Editing a minibinder against a peptidase inhibitor family I36 protein

The starting design is a 73-residue minibinder that rests its first helix and its third and fourth strands against a patch of strands and loops on the target, a protein of peptidase inhibitor family I36. Every structure and every effect on binding described here is predicted by computation, not measured.

Target sequence: MFIPRTKIRGAATAAAMAATLIGLGAGTAGAADWPPLQEGGYLYAGSNGSGTVTAVDLDDLGTCHTPSRASLSIQIVSGSRSVVVYSGAGCTGASWASGSLAQSNLPWAALSYRVVPA

Starting design: QEEEELIEEFREILKRIAEKNGYKFYYIKASEDYLPAFALVKGDNARIYRFHKDNKTISSIRVQRENVEKALQ

In silico complex, binder last:
């Protein structure tokens, strides 16, 4: 019996992300805890960009996502997009919006999110 | 030293975002107690971005366009 191969596609393997952002390696020097900033939206299961990463599809406007893991921190470098995170599943409860640039621990564990125009 | 480099990186990223997306970019003067802040404004959409050296946090809040104008005085 063959077990189908699971394609390891998609941004999940991007946890080993190349630091292709504007050549500033400051995030790795001097005991910085955050991953280097890079283009895109990234929600993290742990504080300070730690733990399992959820790569946000910034082109998927308005759709509510409820990942299997709560998120405790965010990095986003975007031009035209913002991420709104919610304390409840299905984009319910309290909300917090990132704007086009953020590197922050979230005010509470975020169970869901959506992308909106910045 | 490291904080100054992060602030400059933050400024350049935000300025590039502003240029790419047609936002007006404004510098809001720091006081002795606060790091510089920057505003991006497009139409009625205005946000103030701040770098906080505690935990190297970069955050923003949506504000009224009028409050950006006052802060530039």
């Amino acid at each position: 019996m063959f077990i189908p191969r699971t394609k390891i596609r998609g941004a999940a393997t991007a946890a080993a992300m190349a630091a292709t952002l504007i050549g500033l390696g400051a995030g790795t020097a001097g005991a910085a805890d955050w991953p280097p900033l890079q283009e895109g939206g990234y929600l993290y299961a742990g504080s300070n960009g730690s733990g399992t990463v959820t790569a946000v599809d910034l082109d998927d406007l308005g759709t509510c996502h409820t990942p299997s893991r709560a998120s405790l921190s965010i990095q986003i470098v975007s031009g035209s997009r913002s991420v709104v995170v919610y304390s409840g599943a299905g984009c319910t409860g309290a909300s917090w919006a990132s704007g086009s640039l953020a590197q922050s621990n979230l005010p509470w564990a975020a169970l869901s999110y959506r992308v909106v125009p910045a | 030293q490291e904080e100054e480099e992060l602030i400059e990186e933050f400024r350049e990223i935000l300025k590039r975002i502003a240029e790419k997306n047609g936002y007006k970019f404004y510098y809001i003067k720091a006081s002795e107690d606060y790091l510089p802040a920057f505003a991006l404004v497009k139409g009625d959409n205005a946000r103030i971005y701040r770098f906080h050296k505690d935990n190297k946090t970069i955050s923003s809040i949506r504000v009224q366009r009028e409050n950006v104008e006052k802060a530039l005085q």

The interface centres on the target's Leu101, which is surrounded by the binder's Phe10, Ile13 and Leu14 from the helix and Tyr49 and Ile58 from the strands. Farther along the helix, Ile17 and Asn21 lie against the target loop around Gly79. The binder's third strand places Arg47 and Tyr49 beside target Gly99 and Ser100, while its fourth strand hydrogen-bonds through its backbone to target Gln103.

The first mutant carries T57N, in the fourth strand, and its modelled interaction is far weaker than that of the starting design. The binder's Thr57 packs against target Ser104, whereas with asparagine no reliable bound arrangement emerges. Threonine branches at its beta carbon, which suits a strand, so asparagine may support this stretch of backbone less well. The starting sequence remains the working design, the one on which edits are made and against which they are judged.

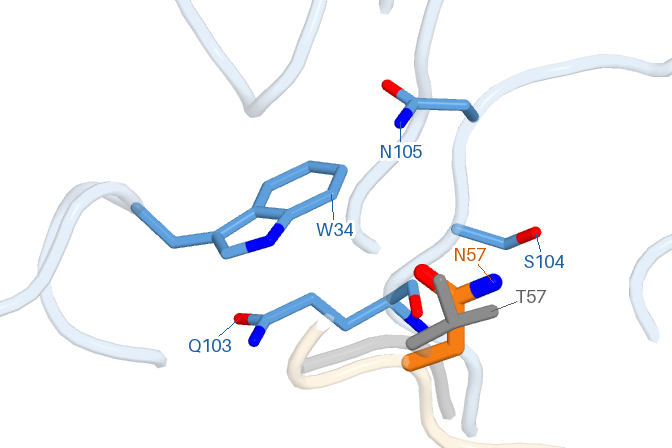
T57N beside target Trp34, Gln103, Ser104 and Asn105, with the old side chain in gray, the new one in orange and target residues in blue. Throughout, dashed lines are the polar contacts of just the one model drawn; the text goes by what most predictions agree on, which may be fewer bonds.

With L14I, in the first helix, the modelled interaction gets much weaker. The binder's Leu14 touches target Leu101, and the mutant cannot be placed on the target with confidence. Leucine and isoleucine are equal in size and both hydrophobic, so the likely difficulty is shape: isoleucine carries its branch closer to the backbone.

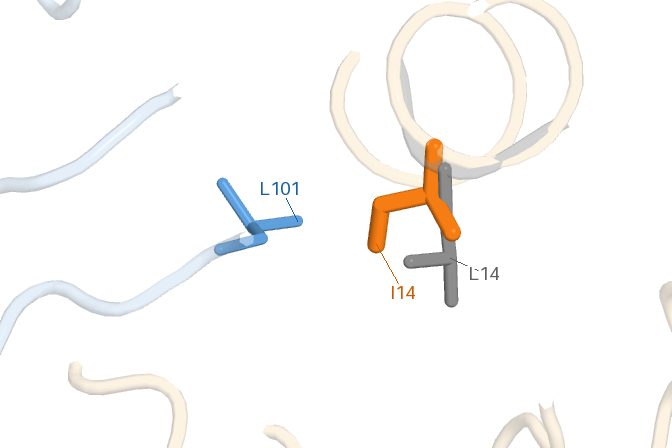
L14I near target Leu101, with the mutant laid onto the earlier design's pose.

The edit N21E, farther along that helix, makes the modelled interaction stronger. The binder's Asn21 touches target Gly79, and Glu21 keeps this contact while also reaching target Ser80. The longer side chain may cover the loop a little better. Glu21 becomes part of the working design.

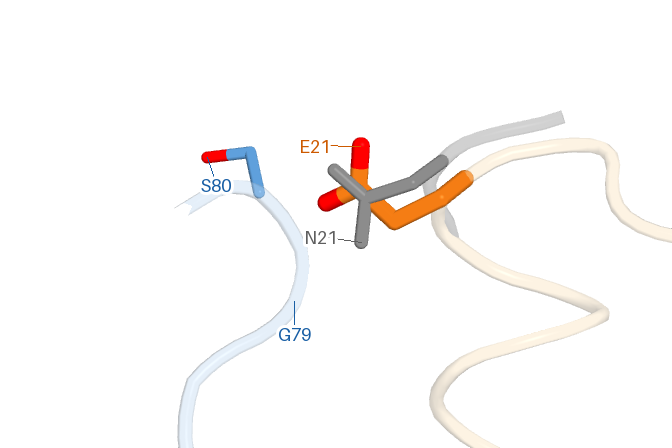
N21E beside target Gly79 and Ser80.

Next door on the helix, K20E strengthens the modelled interaction and is carried forward with Glu21. Neither lysine nor glutamate makes a lasting contact with the target here, so direct contacts do not explain the gain. Elsewhere, the binder's Phe10 now packs against target Gln103 and its Thr57 against target Trp34 and Gln103, while its Asn55 loses a hydrogen bond to target Asn48. Reversing the charge may subtly alter how the binder settles.

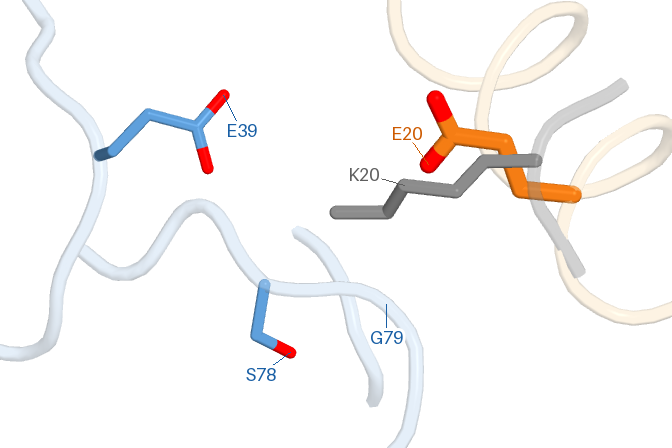
K20E with target Glu39, Ser78 and Gly79.

When T57N is made in this new working design, the modelled interaction becomes far weaker. The threonine being replaced now touches target Trp34, Gln103 and Ser104, and asparagine again leaves the binder without a dependable placement. The helix edits do not make up for its loss.

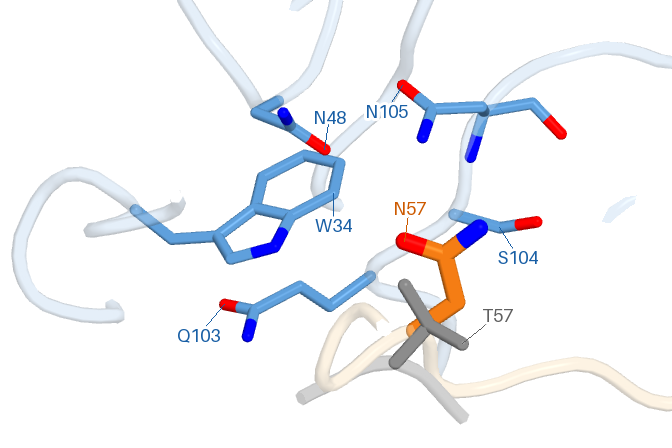
T57N laid onto the earlier design's pose, among target Trp34, Asn48, Gln103, Ser104 and Asn105.

The helix mutant I13L has a much weaker modelled interaction. The binder's Ile13 rests on target Leu101, but leucine meets target Val77 instead, and the binder shifts. Its Phe10 leaves target Leu37 and Gln103, and its Ile17 leaves target Ser78. New contacts, including a hydrogen bond from binder Arg62 to the backbone of target Ala118, evidently do not compensate. Moving a methyl group appears enough to upset the fit around the target's leucine.

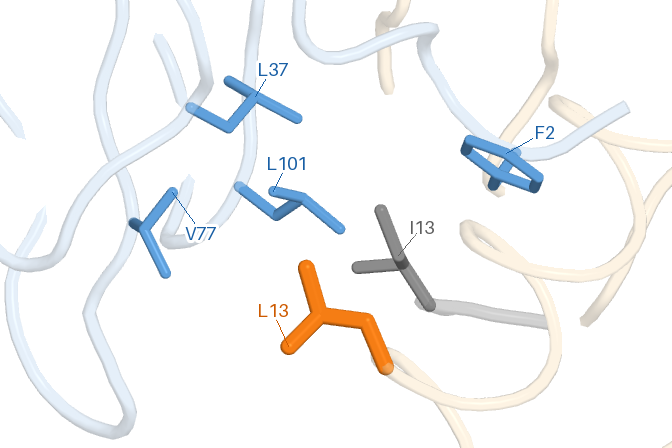
I13L among target Phe2, Leu37, Val77 and Leu101.

E21N restores the original residue at binder position 21 and leaves the modelled interaction about the same. Contact with target Ser80 goes, but binder Tyr23 gains a hydrogen bond to the backbone of target Gly79, and binder Glu2 no longer sits near the like charge of target Asp33. These changes may balance out. With Glu20 present, glutamate at position 21 has no clear advantage over asparagine, though the working design keeps it.

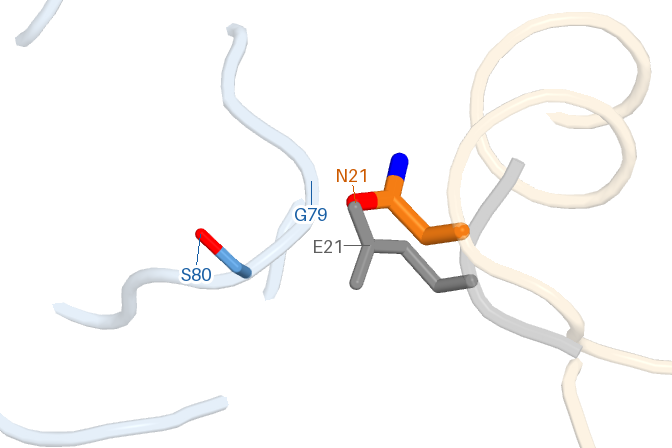
E21N beside target Gly79 and Ser80.

After R16K, in the helix, the modelled interaction is essentially unchanged. The binder's Arg16 forms a salt bridge with target Glu39, while the shorter lysine finds no steady partner. The bridge therefore seems to contribute little, at least while the position stays positive. Arg16 is retained.

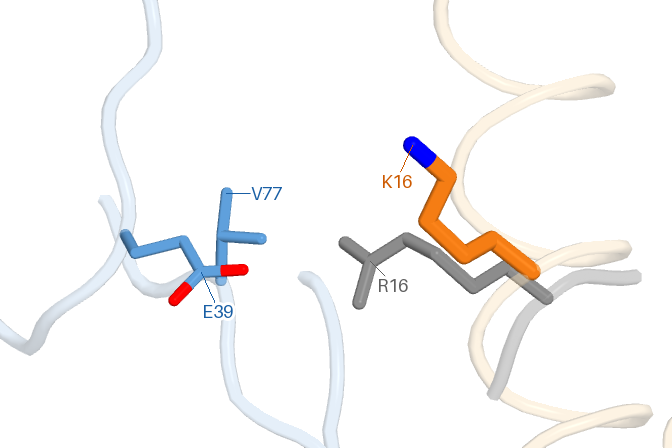
R16K with target Glu39 and Val77.

In the third strand, Y49A greatly weakens the modelled interaction. The binder's Tyr49 both packs against target Leu101 and hydrogen-bonds to the backbone of target Ser100. Alanine only grazes the leucine and has no hydroxyl to offer. The binder shifts, its Ile13 comes off target Leu101, and its Glu20 approaches the like charge of target Glu39, suggesting that the tyrosine helps position the whole interface.

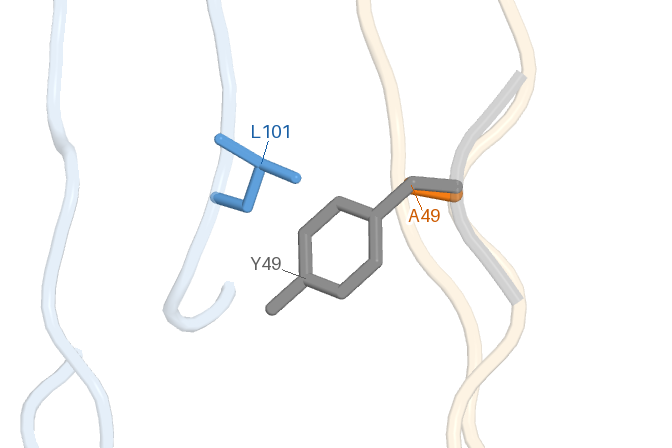
Y49A near target Leu101, with the old binder laid onto the new pose.

The mutant L14Q, back in the helix, gives a far weaker modelled interaction. Glutamine still touches target Leu101 and even adds a hydrogen bond to target Ser100. However, binder Ile17 loses its packing on that serine, and binder Asn45 and Arg47 lose their hydrogen bonds to the backbone of target Ala118 and Ala97, respectively. An amide must shed water to enter a hydrophobic cluster, and the new bonding probably does not repay that cost.

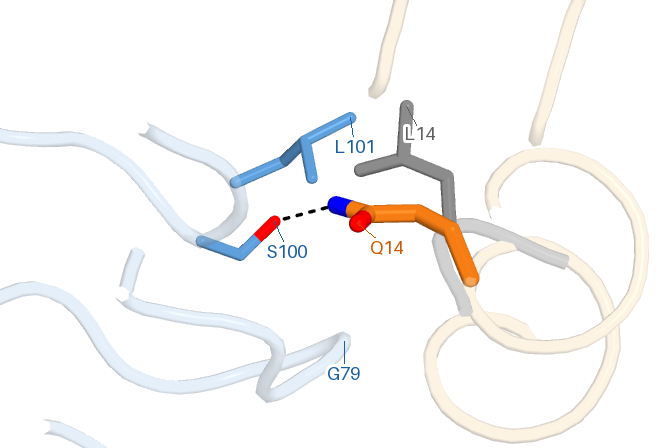
L14Q with target Gly79, Ser100 and Leu101, the old binder laid onto the new pose.

E21K reverses the charge at binder position 21, and the modelled interaction gets much weaker. Lysine touches target Gly79 and Ser80 just as glutamate does, yet the binder moves, taking its Ile17 off target Ser78 and Ser100 and its Phe10 off target Gln103. A long, positive side chain may fit against this loop only at the expense of packing elsewhere along the helix.

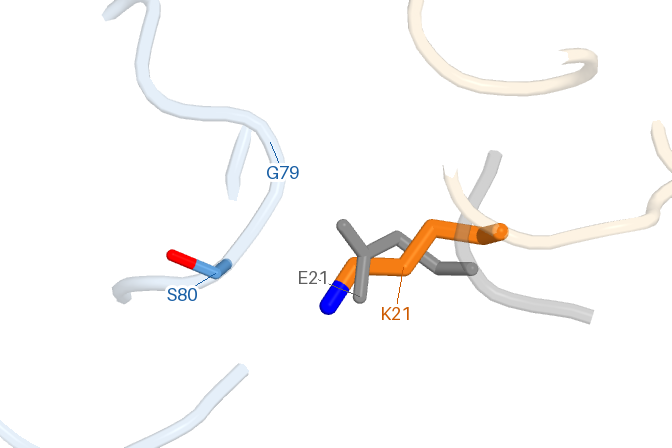
E21K beside target Gly79 and Ser80.

With K56N, in the fourth strand, the modelled interaction holds roughly steady. The binder loses its salt bridge to target Asp33 but keeps the hydrogen bond from its backbone to target Gln103, which needs no particular side chain. The unfavorable approach of binder Glu2 to that aspartate also disappears, perhaps offsetting the lost bridge. Lys56 stays in the working design.

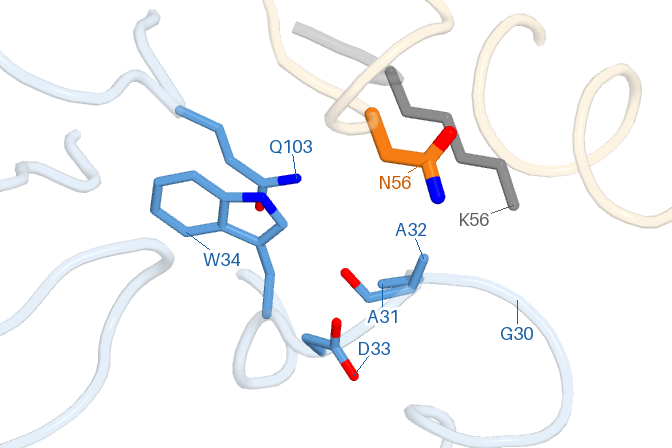
K56N with target Gly30 through Trp34 and Gln103.

At the next strand position, T57I leaves the modelled interaction far weaker. Isoleucine keeps threonine's contact with target Ser104 but not those with target Trp34 and Gln103, and binder Phe10 and Ile17 lose packing too. Since isoleucine is also beta-branched, a preference for strands cannot be the whole requirement. Together with the asparagine mutants, this suggests that threonine's compact shape, its hydroxyl or both are important.

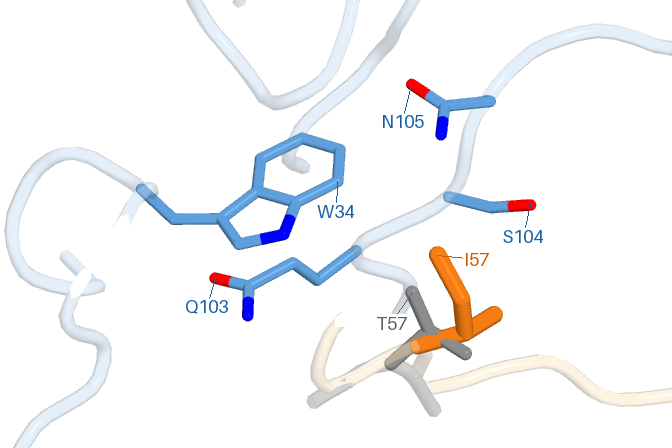
T57I among target Trp34, Gln103, Ser104 and Asn105, with the old binder laid onto the new pose.

I13F puts an aromatic ring on the helix and makes the modelled interaction much weaker. Where binder Ile13 fits against target Leu101, phenylalanine yields no trustworthy pose from which to read contacts. The ring may be too bulky, but the leucine result implies that shape matters here as well as size.

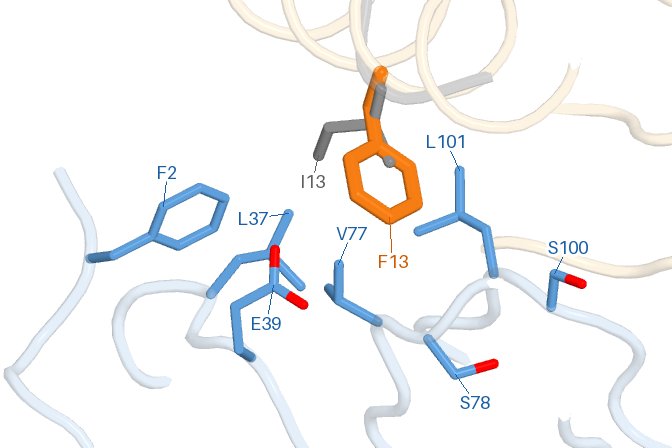
I13F laid onto the earlier design's pose, with target residues including Leu37, Val77 and Leu101.

The third-strand edit R47E weakens the modelled interaction sharply. The binder's Arg47 lies against target Gly99 and hydrogen-bonds to the backbone of target Ala97, while the mutant's position on the target is uncertain. A negatively charged glutamate cannot donate a hydrogen bond to a backbone carbonyl, which may account for much of the loss.

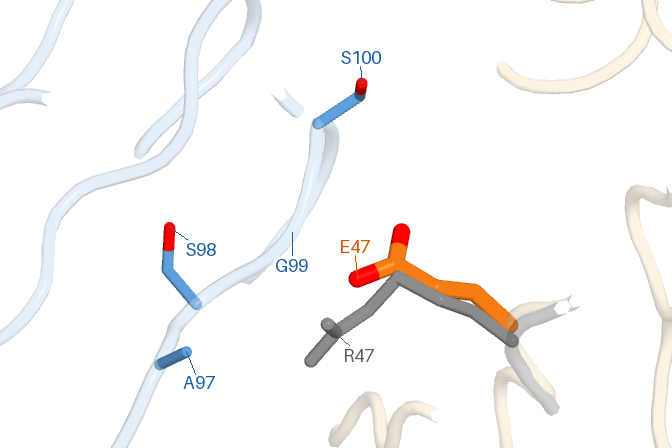
R47E laid onto the earlier design's pose, beside target Ala97, Ser98, Gly99 and Ser100.

For R47V, at the same position, the modelled interaction is far weaker too, and no convincing complex is predicted. Valine is uncharged and well suited to a strand, so an unwelcome negative charge cannot explain both mutants. More plausibly, both lack arginine's reach across target Gly99 and its ability to donate a hydrogen bond to target Ala97.

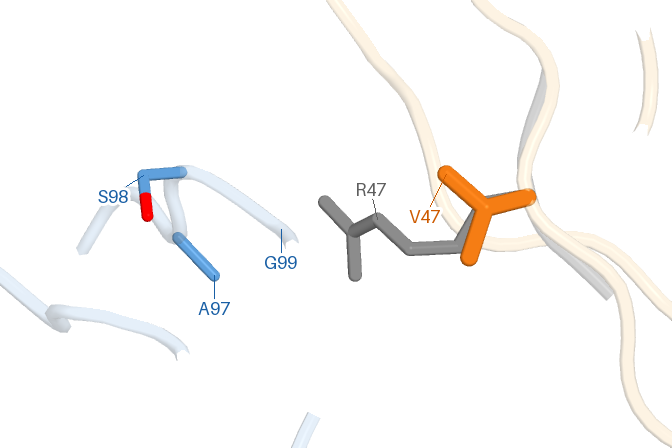
R47V laid onto the earlier design's pose, beside target Ala97, Ser98 and Gly99.

When L14I is made with Glu20 and Glu21 in place, the modelled interaction gets weaker. This time isoleucine can be seen touching target Leu101, as leucine does, but the binder is displaced. Its Ile17 loses target Ser78 and Gly79, and its Asn45 loses the hydrogen bond to target Ala118. The differently branched side chain seems to keep its own contact only by moving its neighbors.

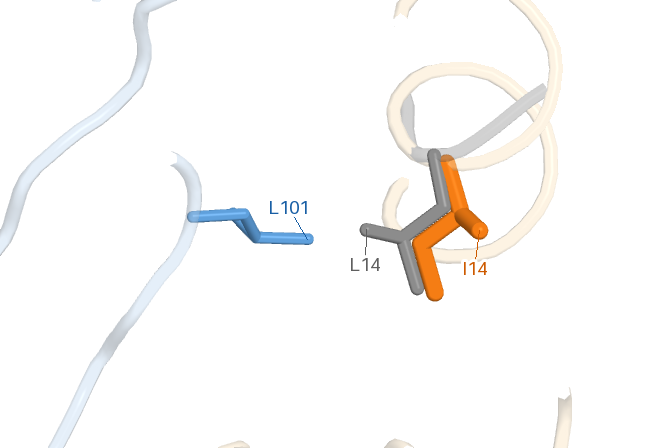
L14I beside target Leu101.

The helix edit E21H produces a much weaker modelled interaction. Histidine retains target Gly79 but loses target Ser80, and binder Tyr23 gains a hydrogen bond to the backbone of that glycine. These changes resemble those of the tolerated asparagine, so the local contacts do not explain the result. With histidine, as with lysine, the binder also shifts, which may be the more telling change.

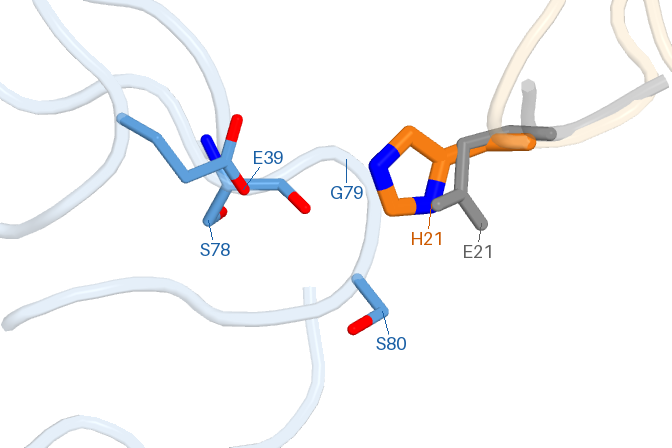
E21H with target Glu39, Ser78, Gly79 and Ser80, the old binder laid onto the new pose.

With Y49K, in the third strand, the modelled interaction becomes far weaker, and the mutant has no well-defined place on the target. Lysine is long and can donate hydrogen bonds, but like alanine it lacks a ring. The binder probably depends on tyrosine's combination of a flat surface for target Leu101 and a firmly positioned hydroxyl for the backbone of target Ser100.

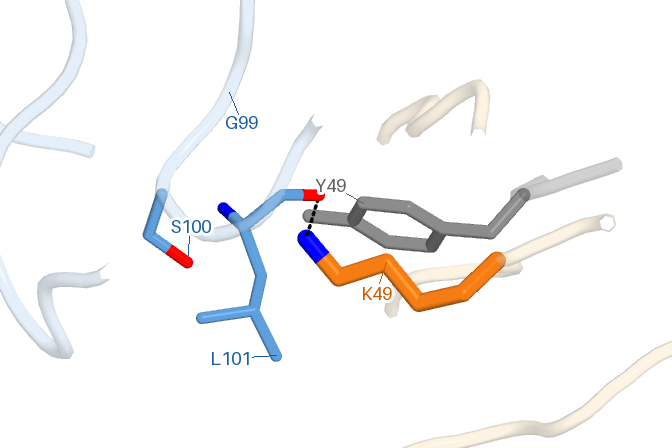
Y49K beside target Gly99, Ser100 and Leu101.

The best design overall is the starting sequence with K20E and N21E. Its modelled interaction is far stronger than that of the starting design, and its interface is predicted with confidence.

Final design: QEEEELIEEFREILKRIAEEEGYKFYYIKASEDYLPAFALVKGDNARIYRFHKDNKTISSIRVQRENVEKALQ

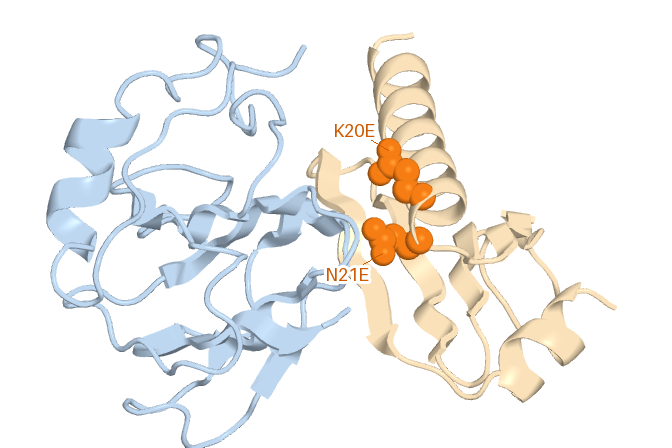
The whole final complex, with the target in pale blue, the binder in pale orange and the side chains changed by K20E and N21E as orange spheres.

Against this target, the predictions favor a closely fitted hydrophobic cluster around its Leu101. The binder supplies it with isoleucine at position 13, leucine at 14 and tyrosine at 49, supported by Phe10 and Ile58, which are not tested by edits. They also favor arginine at binder position 47 to reach the target backbone, and threonine at 57, within a strand whose backbone bonds to target Gln103. Near the target's Gly79 loop, they favor keeping binder Ile17 packed, with glutamate at 20 and glutamate or asparagine at 21. The salt bridges from binder Arg16 and Lys56 each appear dispensable. The edits to avoid, by these predictions, are changes of branching, bulk or polarity in the hydrophobic cluster, shorter side chains that cannot donate a hydrogen bond at 47, asparagine or isoleucine at 57, and lysine or histidine at 21.